Student: The target is a bacterial bifunctional 4-hydroxy-2-oxoglutarate aldolase/2-dehydro-3-deoxy-phosphogluconate aldolase: MSDPLQCILTHRVVAIVRLDDLTQSSRLVRALLDGGLRAIEFTLTNRDALAVTSRLRQEFAEFSDGTACLGIGSVKSVADASAAIQAGAQFLVTPIVSTAVIEASLQRATPVVSGAMTPTEIHQAWTSGASIVKVFPARGLGPGYIRDVLAPMPEVRLMPTGGVDTSNLAAYLRAGAVAVGVGGKLVDAVAVRAGRWSDIRYAAEELVARAKECCV

The starting design is a 91-residue minibinder: PASWRSFTPEERRLFAAQAISAKALAERQGSSVADAFARIMRAVEDDPSATPEERERRERFMEAFAEYQREAGDRPLDSPDDFAEYWRRRQ

This is the structural model for those sequences.
Amino acid sequence: MSDPLQCILTHRVVAIVRLDDLTQSSRLVRALLDGGLRAIEFTLTNRDALAVTSRLRQEFAEFSDGTACLGIGSVKSVADASAAIQAGAQFLVTPIVSTAVIEASLQRATPVVSGAMTPTEIHQAWTSGASIVKVFPARGLGPGYIRDVLAPMPEVRLMPTGGVDTSNLAAYLRAGAVAVGVGGKLVDAVAVRAGRWSDIRYAAEELVARAKECCV
Amino acid sequence: PASWRSFTPEERRLFAAQAISAKALAERQGSSVADAFARIMRAVEDDPSATPEERERRERFMEAFAEYQREAGDRPLDSPDDFAEYWRRRQ
């Protein structure tokens, strides 16, 4: 039985795909998986994201055998959530706190990673049932922000996203984040257009290695 | 009513996951598990794509959860094993 939440918590890095063109998505997913990433999110801002997600769920055995999980982000409404789950999303990601989306996700037994930034928003997302709270955007906040939020709310699972790369990922995890979200530094649109799959695989390998440093 | 006896294997897995989520939600909110489960089930009302079959399933799940709560008392739903034991005893 697949457990997308446990997949994220075990592997601690979520790759965020935000591109203009998803025609190379199969090769992108192969490169990310070969690099050791196990949680991959396609945002609804990508053209054809729903159709591509449905195809990828059938194409890659890793999304069915429990070794990896495929999610859909930029979910902002119950209609978005329903369409994403119908397309085969194993987890949902929101940029904002929506009690309605969180509850719809629980009804469908689908983990939700809810975007929030301030302690009040984080608390609201958590108490509404979010599986993880995505601290977004995290650019400019740093690991100290994570420590400060967790001091009064140590039960909350935080995932900083925005400006995370190999130089700061370990510091976020050591501050208590359960995972990190990584976008354009990993899924570089120029590299994807140029077919530089080895570059993407190596970037994924480096992120995975840095995340593992914190498990010991 | 035999609502839980008619559950498919997929429905049983969904019901168990929702019941476990209700327990977690109740703890976070300081509410009863029954209230948290009802809140999760109400999400179907806000989903314009919900089919009549999904709405009928929600009713069966509400009935099954109420029956479980009456039989289990205050015993928490901590794992799928708790729910598997419930099904075994009712076969």

Where do they meet?

Tutor: Mainly along target helices bearing Val78 and Ser82, Glu103 through Arg108, and Trp126 through Ser128. The binder covers these with its first two helices and the following loop. All structures and outcomes here are computed predictions, with no binding measured.

Student: Binder Leu25, in helix 1, rests on target Ser128. Is predicted binding lower or higher after Leu25Val?

Tutor: Higher, so this design becomes the incumbent, the basis for further mutations. Val25 only grazes target Leu106, Thr127, Ser128 and Gly129, but binder Ser21 now meets target Leu106, and binder Arg39 forms a salt bridge with target Glu103. The shorter side chain may let its neighbours settle better.

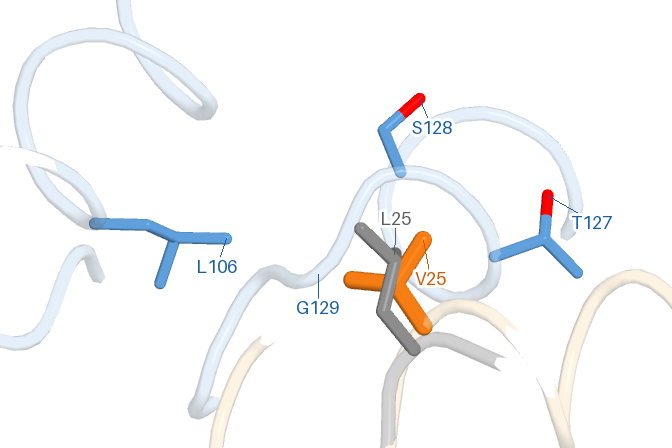
Leu25Val, with the old side chain gray, the new one orange, and target Leu106, Thr127, Ser128 and Gly129 blue. Each close-up shows one of several predicted models, with close polar atoms joined by dashes; the discussion ignores those that don't recur across predictions.

Student: Binder Gln29, in helix 1, lies against target Thr127 and hydrogen-bonds to its backbone. After Gln29His, does binding go down?

Tutor: Yes, predicted binding falls steeply, and the binder has no reliable placement. Histidine's rigid ring probably cannot reproduce glutamine's reach to that backbone.

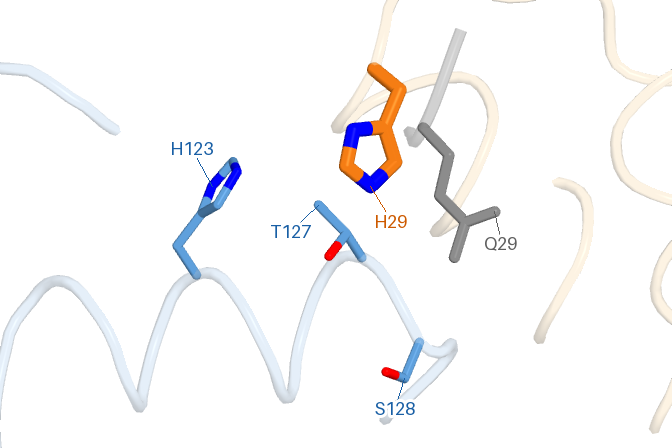
Gln29His overlaid on the earlier pose, with target His123, Thr127 and Ser128.

Student: Binder Ile40, in helix 2, sits against target Leu106 and Gln107, while Arg70, in binder helix 3, has no lasting contact. Would Ile40Thr with Arg70Glu be worth keeping?

Tutor: No, modelled binding declines sharply. The binder adopts a different pose, with neither new residue steadily touching the target. Lost hydrophobic packing at position 40 is a plausible cause, though this pair cannot establish it.

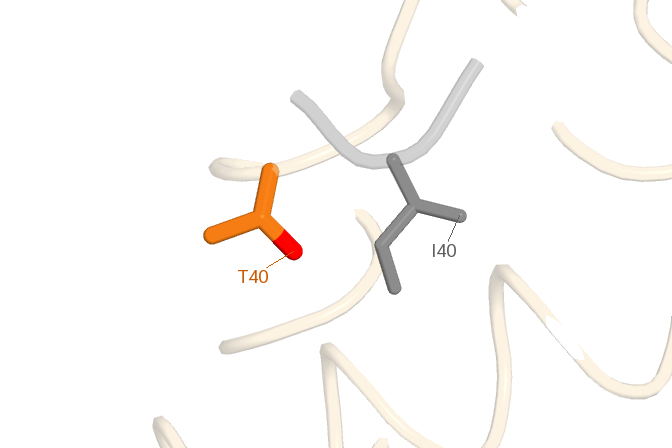
Ile40Thr, with the old binder overlaid on the new pose.

Student: Binder Arg28, in helix 1, hydrogen-bonds to the backbones of target Trp126 and Ala130 and leans on Trp126 and Thr127, near the target's similarly charged Arg157. Does Arg28Trp damage binding?

Tutor: It does; predicted binding suffers badly, and no trustworthy pose emerges. A bulky indole probably cannot replace arginine's spread of hydrogen-bond donors.

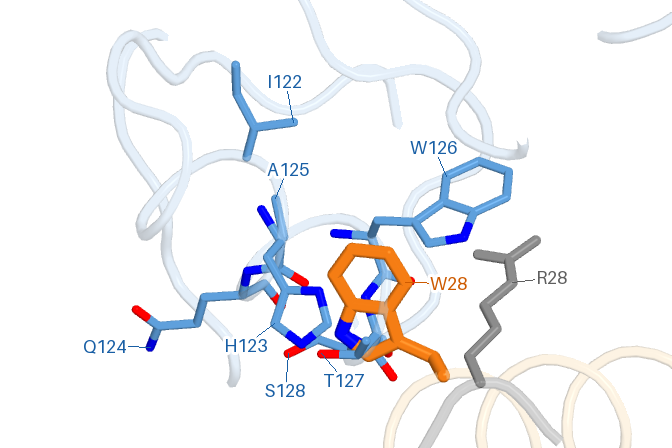
Arg28Trp overlaid on the earlier pose, with target Ile122 through Ser128.

Student: Binder Ala17, in helix 1, brushes target Ala109, and binder Ala43, in helix 2, nestles against target Glu103 and Ala104. Is the design with Ala17Gly and Ala43Leu tighter or looser than the incumbent?

Tutor: Far looser, by prediction, with its placement uncertain. Glycine may weaken the helix, or leucine may crowd a close fit; their effects cannot be separated here.

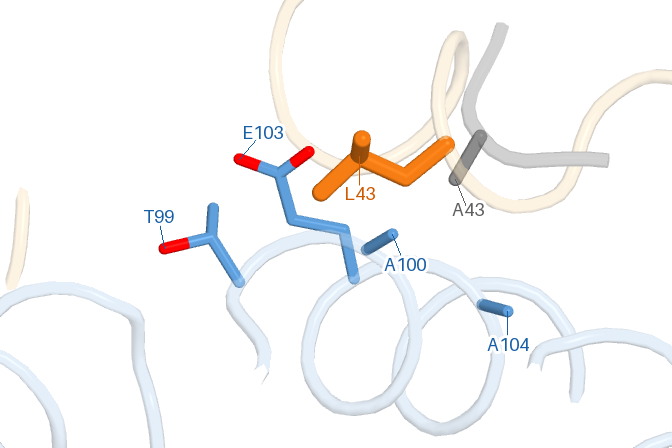
Ala43Leu overlaid on the earlier pose, with target Thr99, Ala100, Glu103 and Ala104.

Student: Binder Arg28 links the backbones of target Trp126 and Ala130. True or false: Arg28Lys would boost affinity.

Tutor: False; computed affinity drops greatly. Lysine keeps the Trp126 hydrogen bond and the packing against target Trp126 and Thr127, but loses the bond to Ala130. Positive charge alone seems insufficient: arginine's branched tip can hold both backbone sites at once.

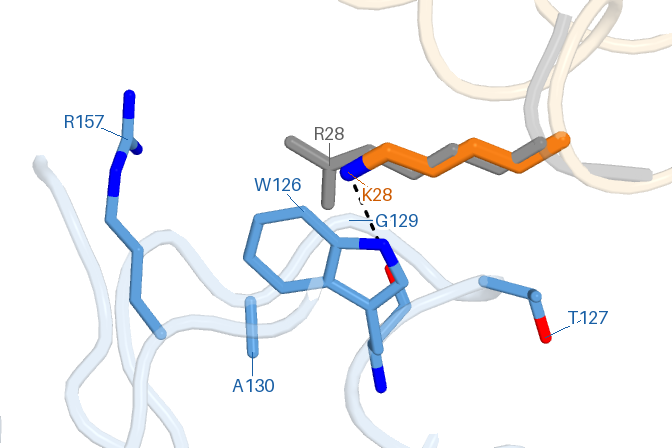
Arg28Lys, with target Trp126, Thr127, Ala130 and Arg157.

Student: Is binding lower or higher when Arg28Ser replaces that same backbone-bonding arginine?

Tutor: Much lower in the prediction, with no dependable pose. Serine can hydrogen-bond, but is presumably too short to span those sites.

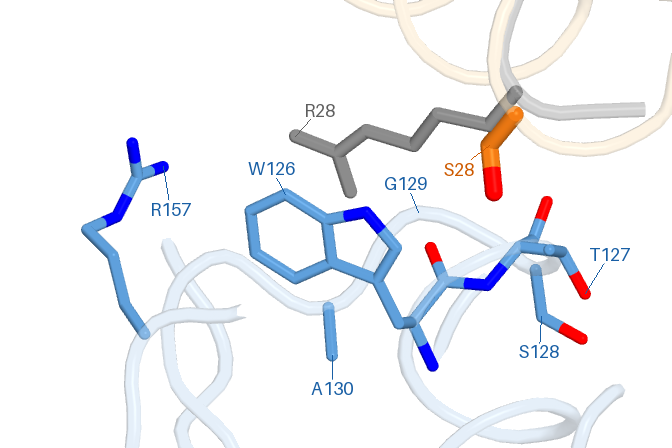
Arg28Ser overlaid on the earlier pose, with target Trp126 through Ala130 and Arg157.

Student: Binder Ile40 contacts target Leu106 and Gln107. Does binding go down with Ile40Thr alone?

Tutor: Yes, modelled binding drops heavily, even without Arg70Glu. Thr40 makes no stable contact and the pose shifts. Binder Arg28 loses its bond to target Trp126 and its packing against Thr127, and binder Arg39 loses its salt bridge. Isoleucine's larger, nonpolar surface apparently positions the binder for those interactions.

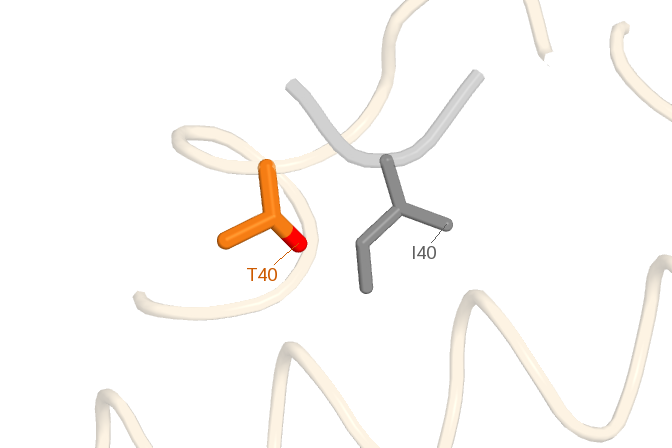
Ile40Thr, with the old binder superimposed on the new pose.

Student: Binder Val25 skims target Leu106 and Thr127 through Gly129, while binder Val44, in helix 2, meets target Ala104 and Gln107. Would Val25Leu with Val44Leu be worth adopting?

Tutor: No, predicted binding declines. Leu25 returns to target Ser128, and Leu44 lies against target Gln107 and Arg108. Binder Ser21 and Ala43 lose their contacts with target Leu106 and Ala104, respectively. Extra bulk may hold the helices away, but since this also undoes an earlier gain, Leu44's own effect is unclear.

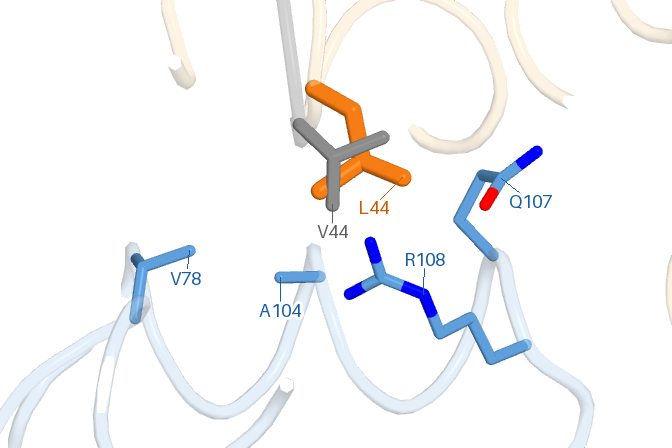
Val44Leu, with target Val78, Ala104, Gln107 and Arg108.

Student: Binder Glu54, in helix 3, has no persistent target contact. Assess whether Glu54Arg damages binding.

Tutor: It doesn't; predicted binding improves, making this the incumbent. Arg54 hydrogen-bonds to target Gln107 and lies against target Arg108. Its reach seems to outweigh both the neighbouring positive charge and the loss of packing by binder Ala43 on target Ala104 and binder Val44 on target Gln107.

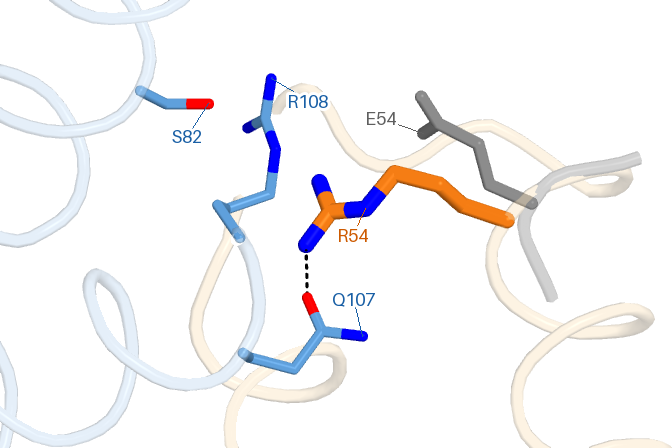
Glu54Arg, with target Ser82, Gln107 and Arg108.

Student: Binder Arg39, in helix 2, rests against target Glu103 and forms a salt bridge with it. Is the Arg39Ala design tighter or looser than the incumbent?

Tutor: It is expected to be much looser. Alanine hardly reaches Glu103 and has no charge to pair with it, which likely explains the loss.

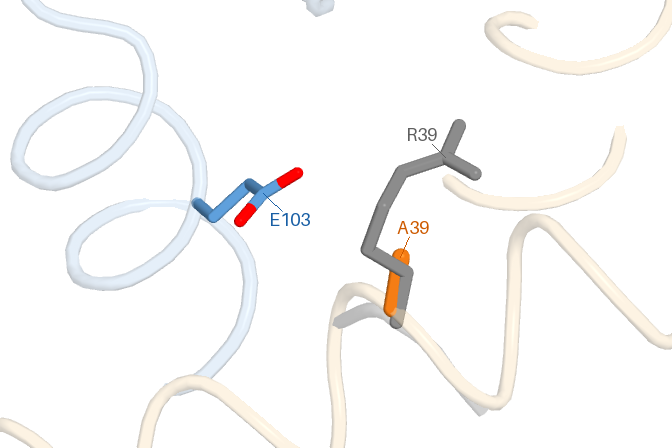
Arg39Ala, with target Glu103.

Student: In the binder's loops, Ser49 hydrogen-bonds to target Ser82, and Pro76 has no regular target contact. True or false: Ser49Leu with Pro76Leu would boost affinity.

Tutor: True, computed affinity rises, and both mutations join the incumbent. Leu49 packs against target Ser82, and binder Pro48 gains contact with target Ala79, although binder Asp47 leaves target Val78. Leu76 makes no steady contact. Better packing around position 49 is plausible, but neither mutation is tested alone.

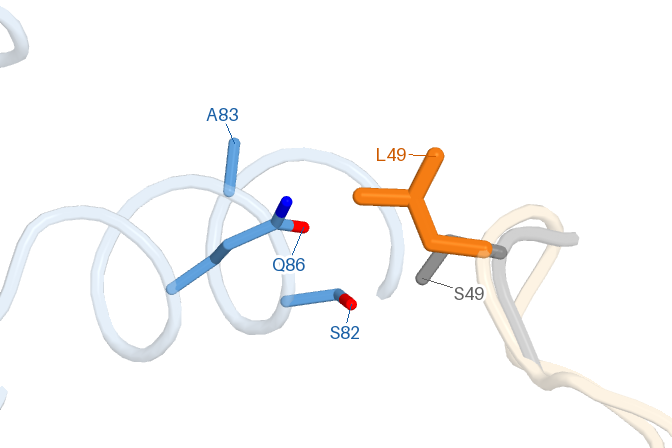
Ser49Leu, with target Ser82, Ala83 and Gln86.

Student: Binder Arg28 holds target Trp126 and Ala130, while binder Arg54 engages target Gln107 and Arg108. Is binding lower or higher after Arg28Ser with Arg54Gln?

Tutor: Far lower, as modelled, and the pose is unresolved. Arg28Ser was already very damaging alone, so this says little about Gln54.

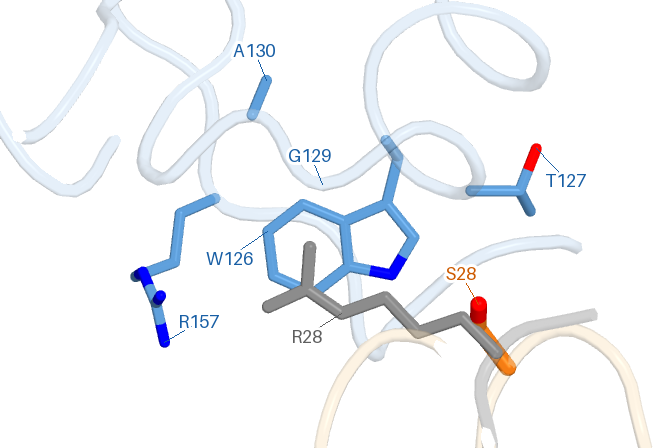
Arg28Ser overlaid on the earlier pose, with target Trp126, Thr127, Ala130 and Arg157.

Student: Binder Leu49 rests on target Ser82, and binder Arg28 has its backbone bonds. Does binding go down after Arg28Ser with Leu49Ser?

Tutor: Yes, predicted binding plunges, leaving no credible placement. Losing the arginine could suffice, so the value of Leu49 remains unsettled.

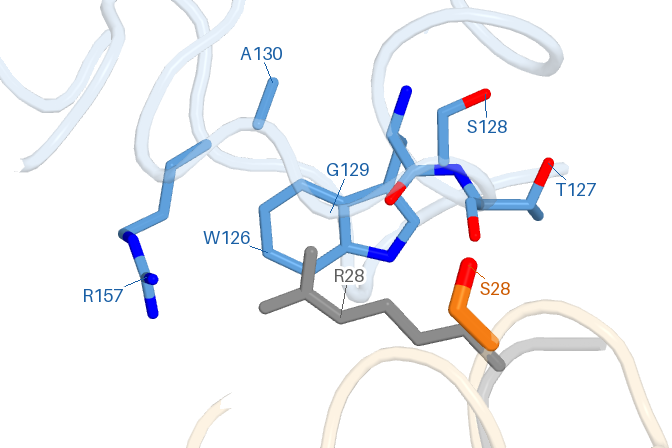
Arg28Ser on the earlier pose, beside target Trp126 through Ala130 and Arg157.

Student: Binder Ile40 still sits on target Leu106 and Gln107. Would Ile40Tyr be worth keeping?

Tutor: No, modelled binding declines severely, with no reliable contacts to inspect. Since threonine also fares poorly, this position seems to need both nonpolar character and a size near isoleucine's.

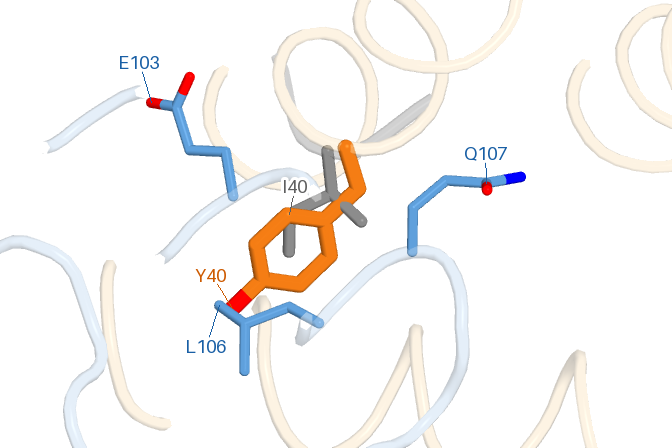
Ile40Tyr overlaid on the earlier pose, with target Glu103, Leu106 and Gln107.

Student: Binder Val25 lightly touches target Leu106 and Thr127 through Gly129, and binder Arg39 pairs with target Glu103. Does Val25Leu with Arg39Phe damage binding?

Tutor: It does; predicted binding suffers greatly, and the binder cannot be placed with confidence. Phenylalanine cannot form the salt bridge, and leucine reverses an earlier gain, so both may contribute.

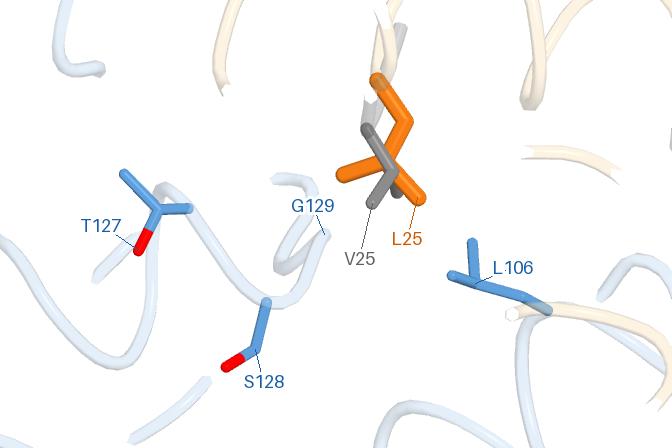
Val25Leu, with target Leu106, Thr127, Ser128 and Gly129.

Student: Which design is best overall?

Tutor: The one carrying Leu25Val, Ser49Leu, Glu54Arg and Pro76Leu. It is predicted to bind far better than the start, with a confidently modelled interface: PASWRSFTPEERRLFAAQAISAKAVAERQGSSVADAFARIMRAVEDDPLATPERRERRERFMEAFAEYQREAGDRLLDSPDDFAEYWRRRQ

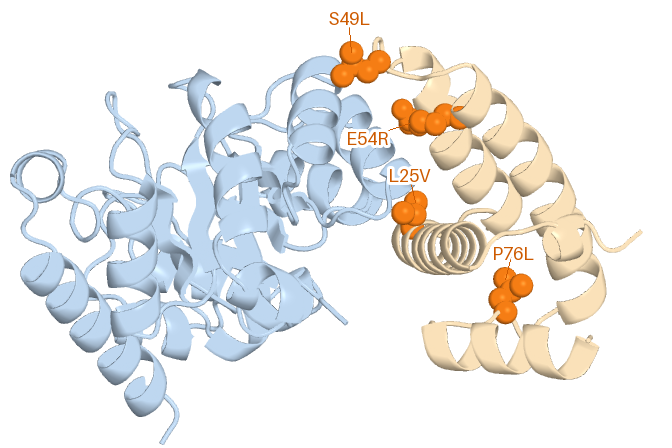
The final complex, with the target pale blue, the binder pale orange, and side chains that differ from the start as orange spheres.

Student: What does this target want from a binder?

Tutor: In binder helix 1, the predictions favor long hydrogen-bond donors that reach the target's backbone: Arg28 for target Trp126 and Ala130, and Gln29 for target Thr127. Nearby, at binder position 25, they prefer compact valine to leucine. In helix 2 they favor positively charged Arg39 opposite target Glu103, and medium-sized, nonpolar Ile40 against target Leu106 and Gln107.

Further along, they favor binder Arg54 reaching target Gln107 and Arg108. Binder Leu49 on target Ser82 is supported only together with Pro76Leu. Binder Gln18 bonds to the backbone of target Gln107, and binder Asp47 pairs with target Arg108, though neither is tested by mutation.

The predictions argue against replacing binder Arg28, even with lysine, putting histidine at 29, removing the charge at 39, or using threonine or tyrosine at 40. Extra bulk at 43 or 44 and glycine at 17 are also suspect, although that evidence comes only from paired mutations.